Scientist: How does a small helical protein grip a surface where greasy patches lie among charged side chains? That is the problem on the C-terminal domain of the ATP-dependent RNA helicase DBP4 from Scheffersomyces stipitis.

The target is: SLDQYYIRIPLDEKLDVLWSFIKSHLKSKILVFFSSSKQVQYAYETFRTLQPGISLLKLYGRHKQTSRLETTVKFTQAQYACLFATDIVARGLDFPAIDWVVQVDCPEDAVTYVHRVGRAARFGRQGKSLLMLLPSEEEGMLKRLENNKIEPKFMNIKQKSKKSIRPQLQSLC

The starting 64-residue minibinder is: DDDDDDDDDDKKKKKREFIFAVWSGWFALEYLEKEEKKTGNEEISKLIDAVFDMYLDVIKKFRQ

Co-folded model of the target and the binder:
Amino acid sequence: SLDQYYIRIPLDEKLDVLWSFIKSHLKSKILVFFSSSKQVQYAYETFRTLQPGISLLKLYGRHKQTSRLETTVKFTQAQYACLFATDIVARGLDFPAIDWVVQVDCPEDAVTYVHRVGRAARFGRQGKSLLMLLPSEEEGMLKRLENNKIEPKFMNIKQKSKKSIRPQLQSLC
Amino acid sequence: DDDDDDDDDDKKKKKREFIFAVWSGWFALEYLEKEEKKTGNEEISKLIDAVFDMYLDVIKKFRQ
């Protein structure tokens, strides 16, 4: 079965929320989708520098086929890991059972959404997905999902449960 | 002990400055990518490339 959630997040909070999510799920196999290779590379380099406490992997279209297969093997063999990926590269690869699929960027359509979350829905295993929507994206995307008989549940994140880096920025003052 | 504390303070300051820079860079990149998608303006694409290269260098330099 697959538990599907969404959250409404302003653009300037998306990276904080992603960081907090990862810090709260260190004993999970997580697949994180971005819309562009630049976003994947930027998030990967940033987070591996900050060291969240889970193995980080990246997968985007400029990798050689052998590198993509090597990354997939590493992700499969790790007990816990977080893989940052784009749709194009992920579609051609056979992934293990995944505990969480996180969509940082809103998918272009319901087909893309289904392909992404389907990575978490494996036979005999509980999977979960989180869709991060901007306020401007919320109504339109939820309507498209509803037209495809998909209704993710709103996730209410309490401020206490966020592992935000913003306090670190404020301490600079 | 004070020398160790001074080294730790310098490392904490560098980390805070790094976090501030990369969060600002992420916001800029996401904003520009959404504007480029909305408008289809290729001049925005060139700006995205330049901003991305600059911040990726910041990230890699911080690790060195």

Colleague: Nothing here is measured; the structures and all effects on binding are a model's predictions. The binder's first helix lays Trp23, Trp26 and Phe27 across target residues including Leu11, Leu15 and Tyr42. Its second helix runs along the target from Lys38 to Thr49. Each variant is compared with the template, the best design so far.

Scientist: What does G25I do, in the binder's first helix?

Colleague: It is strongly disfavored by the calculation. Gly25 only grazes the target's Tyr42, and with isoleucine the model finds no reliable binding arrangement. A branched side chain probably has no room where the helix passes that ring.

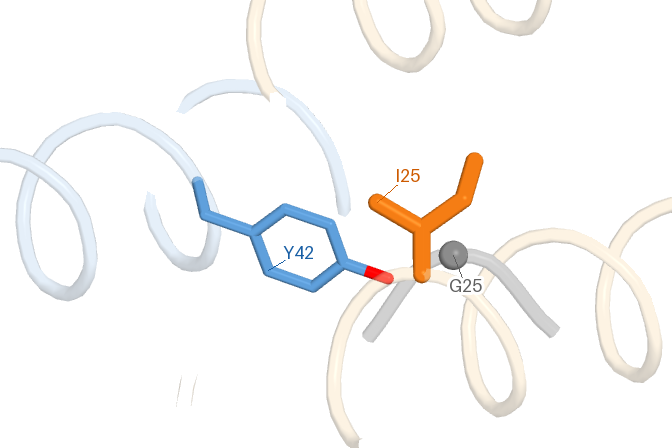
G25I beside target Tyr42, with the old side chain gray, the new one orange and the target's residues blue. Here and below, any dashes link polar atoms that lie close in one sampled model; a bond that most other predictions lack is treated as absent in the text.

Scientist: And D49N, in the second helix?

Colleague: The calculation is indifferent, so Asp49 stays. Its salt bridge to the target's Lys38 becomes a hydrogen bond from asparagine, and binder Lys37 gains a salt bridge to target Glu108. A neutral partner of similar size seems adequate for Lys38.

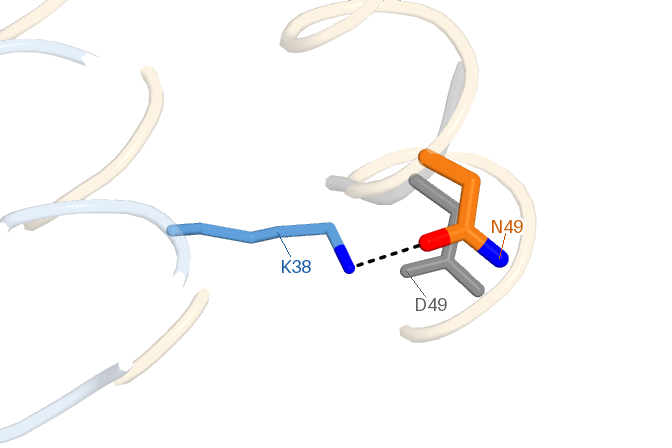
D49N with target Lys38.

Scientist: What about D7S, in the acidic stretch that opens the binder?

Colleague: That variant is more likely to bind, by the model, and becomes the template. Neither residue makes lasting contact with the target. Elsewhere, binder Phe52 gains packing against target Tyr42, but the contacts don't explain how this mutation helps.

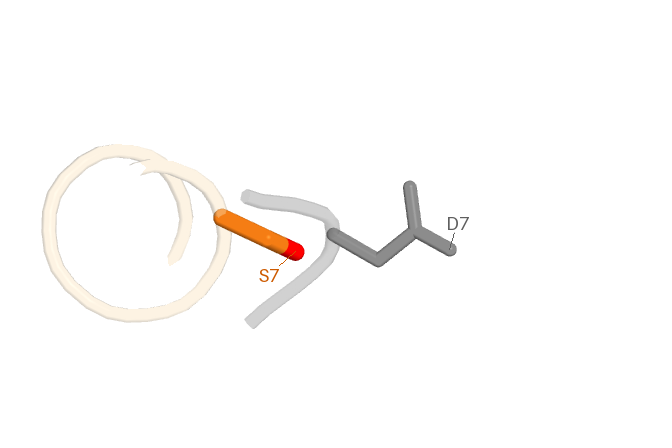
D7S, with no target residue near enough to draw.

Scientist: How does F52N fare, in the second helix?

Colleague: The calculation disfavors it heavily. Phe52 rests against the target's Lys38, Gln41 and Tyr42, and with asparagine no trustworthy complex emerges. A small polar amide presumably cannot replace the broad nonpolar face that covers those side chains.

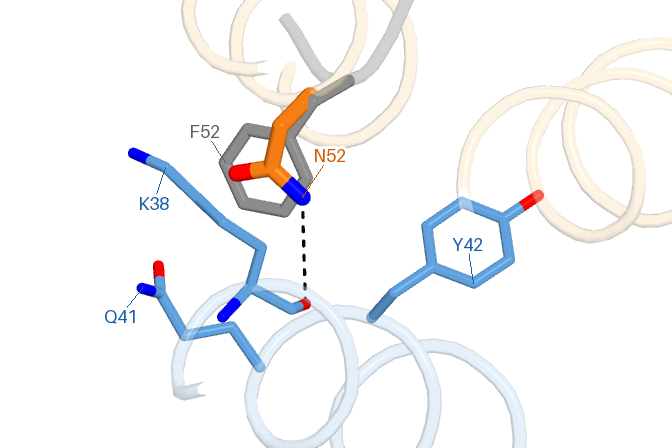
F52N with target Lys38, Gln41 and Tyr42.

Scientist: Back at position 49, what happens with D49E?

Colleague: By the model, it is far less likely to bind. Glutamate keeps the salt bridge to target Lys38 and also packs against it, but binder Trp23 loses target Leu15 and Leu50, and binder Phe52 loses Tyr42. Since asparagine is tolerated, length seems to matter more than charge: the extra methylene may shift the whole binder.

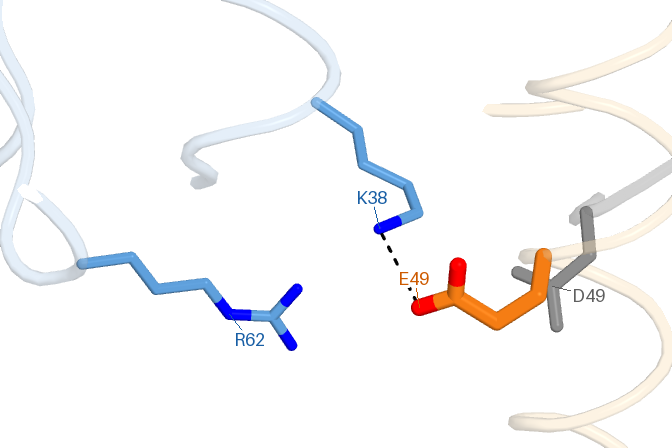
D49E with target Lys38 and Arg62.

Scientist: And E33D, which shortens an acid in the first helix?

Colleague: It is disfavored by the calculation. Glu33 hydrogen-bonds to the target's Ser36 and Gln39, whereas aspartate bonds to Ser35 instead. New hydrogen bonds form nearby, but binder Phe18 and Trp23 both leave target Leu50. Glutamate's reach may let it meet its partners without disturbing that packing.

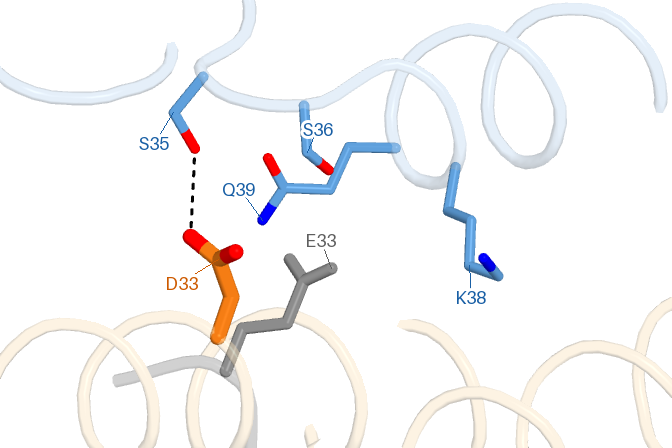
E33D with target Ser35, Ser36, Lys38 and Gln39.

Scientist: What does R63L do, at the end of the second helix?

Colleague: It makes binding much less likely, by the model. Arg63 forms a salt bridge with the target's Glu45 and a hydrogen bond with Thr49, despite lying near the positive Arg48. Leucine merely packs against Thr49, and binder Phe18, Trp26 and Phe52 each lose some packing. Those polar links probably anchor this end of the helix.

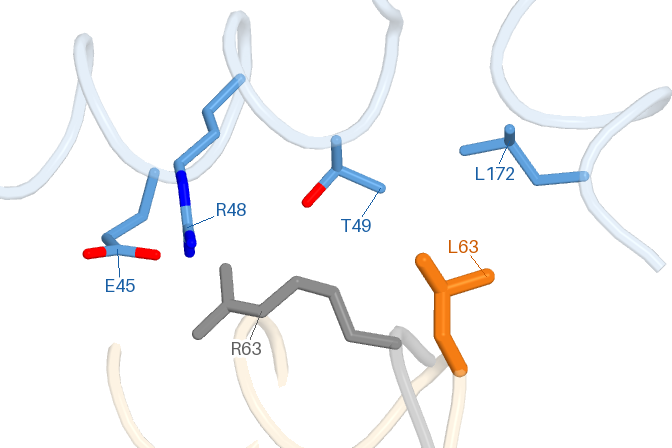
R63L with target Glu45, Arg48 and Thr49.

Scientist: And R63K, which keeps the charge?

Colleague: The calculation disfavors it too, though less severely. Lysine remains near the target's Arg48 but makes neither link to Glu45 or Thr49. Charge alone appears insufficient; arginine's longer reach and forked guanidinium group may be what engages both partners.

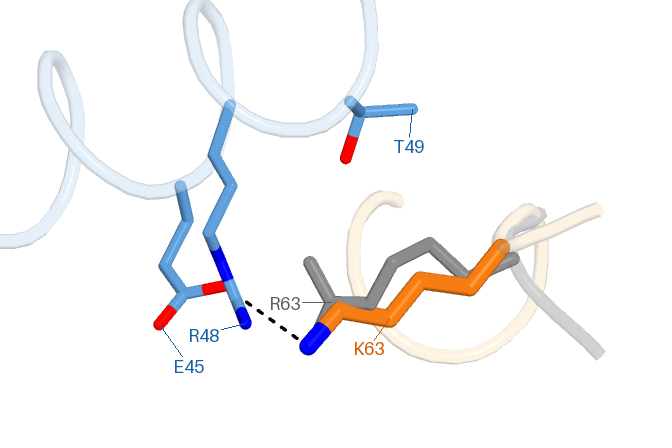
R63K with target Glu45, Arg48 and Thr49.

Scientist: What about F27M, in the first helix?

Colleague: The model rates it less likely to bind. Phe27 lies against the target's Leu11 and Asp12, while methionine keeps only Asp12. Some contacts appear elsewhere, but binder Trp23 loses its packing with target Leu15 and Asp16. The rigid ring probably covers this patch better than a flexible chain.

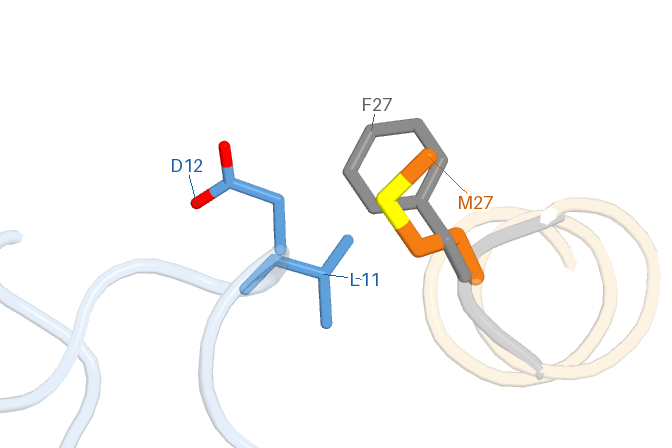
F27M with target Leu11 and Asp12.

Scientist: One turn further along, how does E30V fare?

Colleague: It is favored by the calculation, and joins D7S in the template. Glu30 packs against the target's Leu11 but sits close to Asp105, another acid. Valine keeps Leu11 and adds Gln39, while binder Lys34 gains a salt bridge to Asp105. Removing the repulsion and offering a nonpolar surface plausibly explains the gain, even though binder Phe52 loses touch with Tyr42.

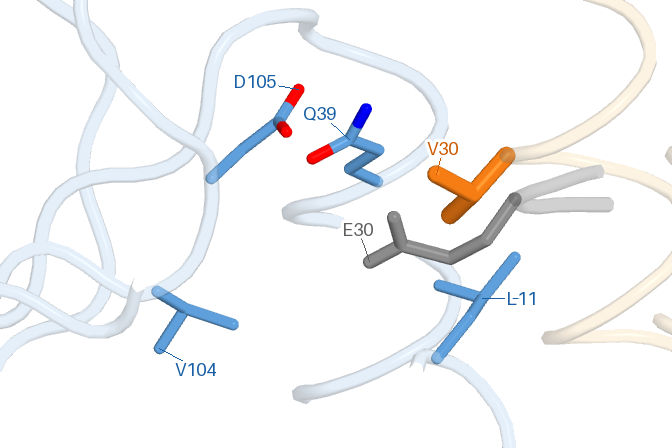
E30V with target Leu11, Gln39, Val104 and Asp105.

Scientist: And its neighbor, L29Y?

Colleague: That variant is much less likely to bind, by the model. Leu29 fits among the target's Lys38, Gln39 and Tyr42, and with tyrosine the binder has no dependable placement. The larger ring probably overfills the space.

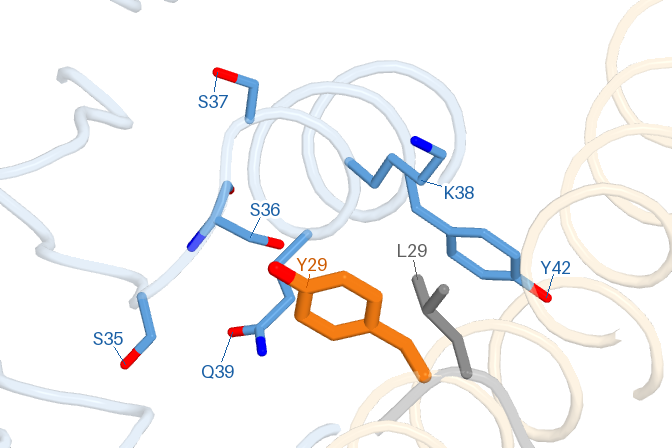
L29Y laid onto the earlier design's pose, with target residues including Lys38, Gln39 and Tyr42.

Scientist: What happens with W23R, also in the first helix?

Colleague: It is neither favored nor disfavored by the calculation, and Trp23 stays. Tryptophan packs widely, including against the target's Leu15, Leu50 and Ile165, and hydrogen-bonds to Asp16. Arginine gives up that packing for a salt bridge to Asp16, which may compensate for the loss.

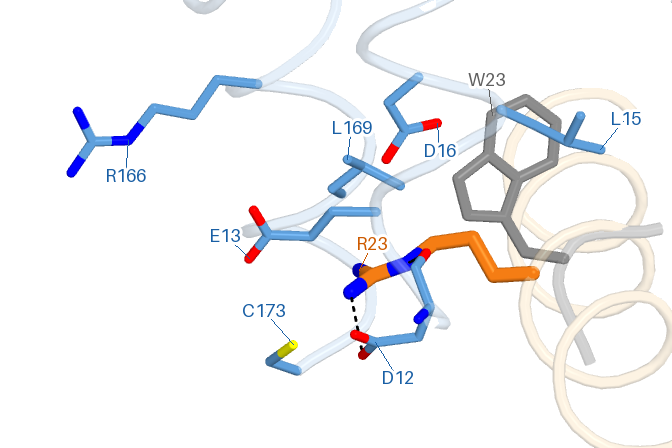
W23R with target residues including Leu15, Asp16 and Leu169.

Scientist: And Y55P, within the second helix?

Colleague: The calculation strongly disfavors it. Tyr55 packs against the target's Tyr42, which proline scarcely reaches, and binder Trp23 loses its hold on target Leu15, Asp16 and Leu50. Proline lacks the backbone NH that a helix needs, so distortion may add to the cost of losing the ring.

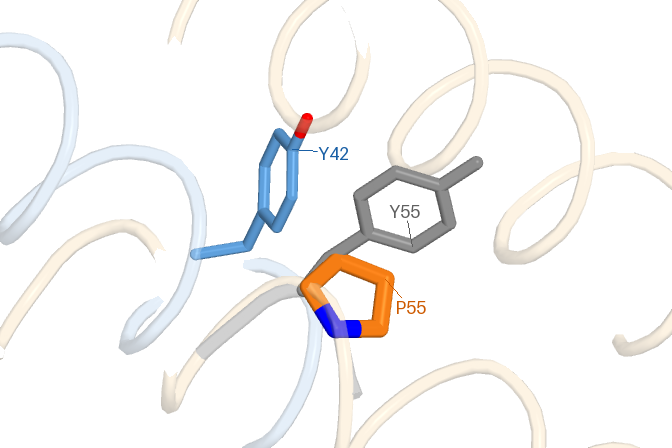
Y55P with target Tyr42.

Scientist: What does Y31E do, in the first helix?

Colleague: It is more likely to bind, by the model, and is carried into the template. Tyr31 only brushes the target's Leu11, whereas glutamate packs against it, presumably through its methylenes. Meanwhile binder Lys34 loses target Leu134 and its salt bridges to Asp105 and Glu137, so the contacts explain the gain only partly.

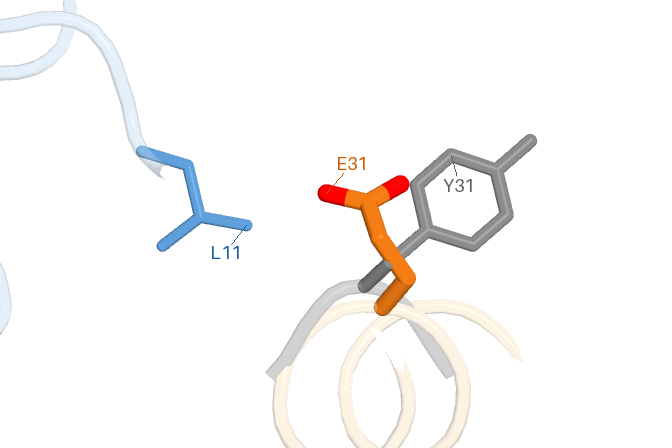
Y31E with target Leu11.

Scientist: Earlier in that helix, what about K15L?

Colleague: It is disfavored by the calculation. Both lysine and leucine hardly reach the target's Leu50, and binder Ile19 loses its packing with target Ile165. Leucine seems to find nothing to bury itself against, though the contacts leave the cause unclear.

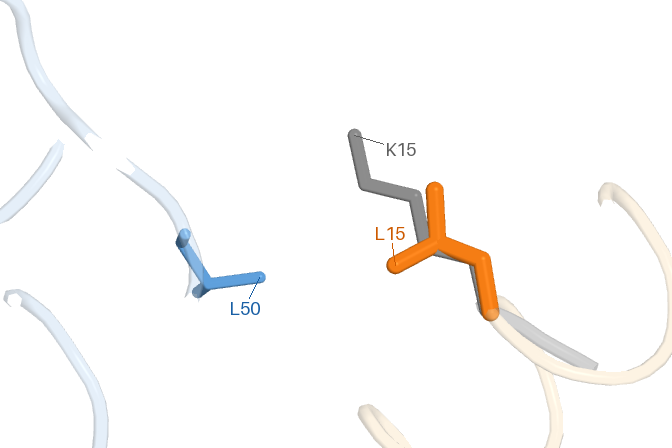
K15L with target Leu50.

Scientist: How does L56M fare, in the second helix?

Colleague: By the model, it is about as likely to bind, so the template keeps Leu56. Both side chains pack against the target's Glu45, which suggests that either medium-sized nonpolar residue serves.

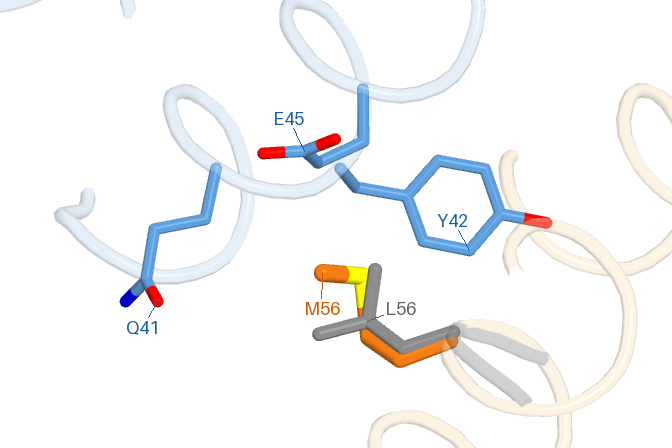
L56M with target Gln41, Tyr42 and Glu45.

Scientist: And K34R, in the first helix?

Colleague: The calculation shows no real preference, and Lys34 remains. Lysine now only skims the target's Leu134 and Glu137, while arginine forms a salt bridge with Glu137. That pairing may be too exposed to water to add much.

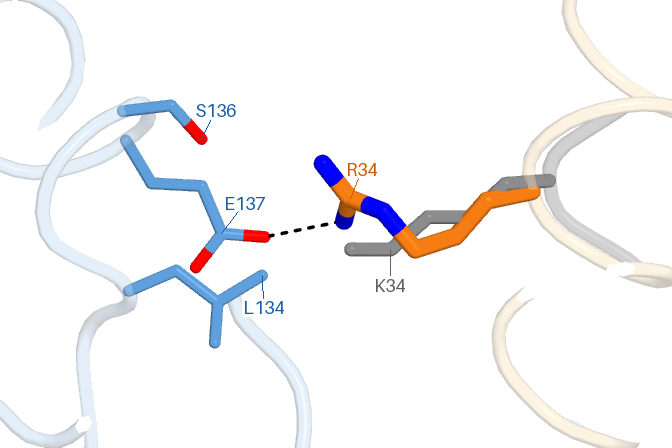
K34R with target Leu134, Ser136 and Glu137.

Scientist: What about K12A, in the binder's run of lysines?

Colleague: It leaves the predicted likelihood of binding about the same and is not kept. Neither lysine nor alanine holds a steady contact with the target, which fits a position outside the interface.

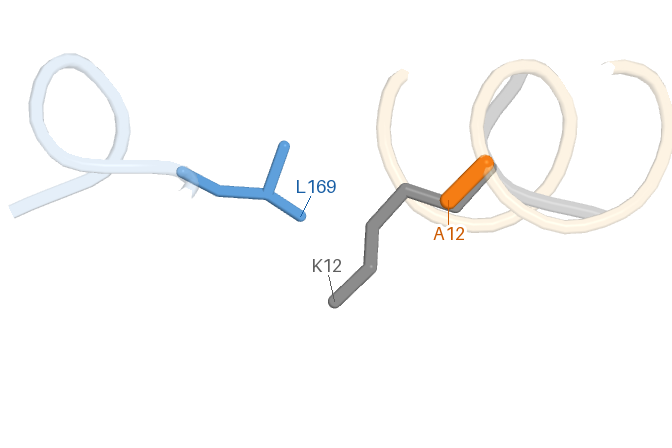
K12A with target Leu169.

Scientist: Which design comes out best overall?

Colleague: The one carrying D7S, E30V and Y31E. By the model, it is far more likely to bind than the start, and its interface is predicted with confidence.

Its sequence is: DDDDDDSDDDKKKKKREFIFAVWSGWFALVELEKEEKKTGNEEISKLIDAVFDMYLDVIKKFRQ

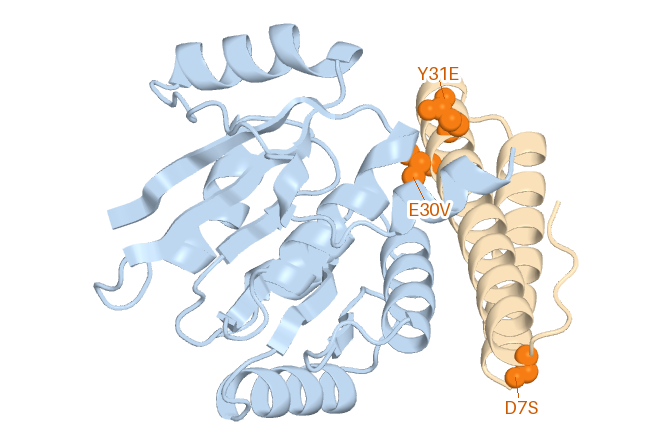
The final complex, with the target pale blue, the binder pale orange and the side chains that differ from the start as orange spheres.

Scientist: So what does this target want from a binder?

Colleague: The predictions favor close, well-sized packing around the target's Tyr42, supplied by binder Trp26, Leu29, Phe52 and Tyr55, with tiny Gly25 alongside. Trp26 is never varied, so its role rests on contacts alone. Beside target Leu11, they favor the ring of Phe27, nonpolar Val30 and Glu31. Binder position 23 accepts tryptophan or arginine, both of which engage target Asp16.

For polar contacts, they favor the right reach: binder Glu33 for target Ser36 and Gln39, a short aspartate or asparagine at 49 for Lys38, and Arg63 for Glu45 and Thr49. They also prefer serine at 7 and lysine at 15, for unclear reasons. They weigh against added bulk at 25 or 29, losing the ring at 27 or 52, proline at 55 and an acid at 30 near target Asp105. Keeping a charge is no guarantee when the side chain's length or shape changes.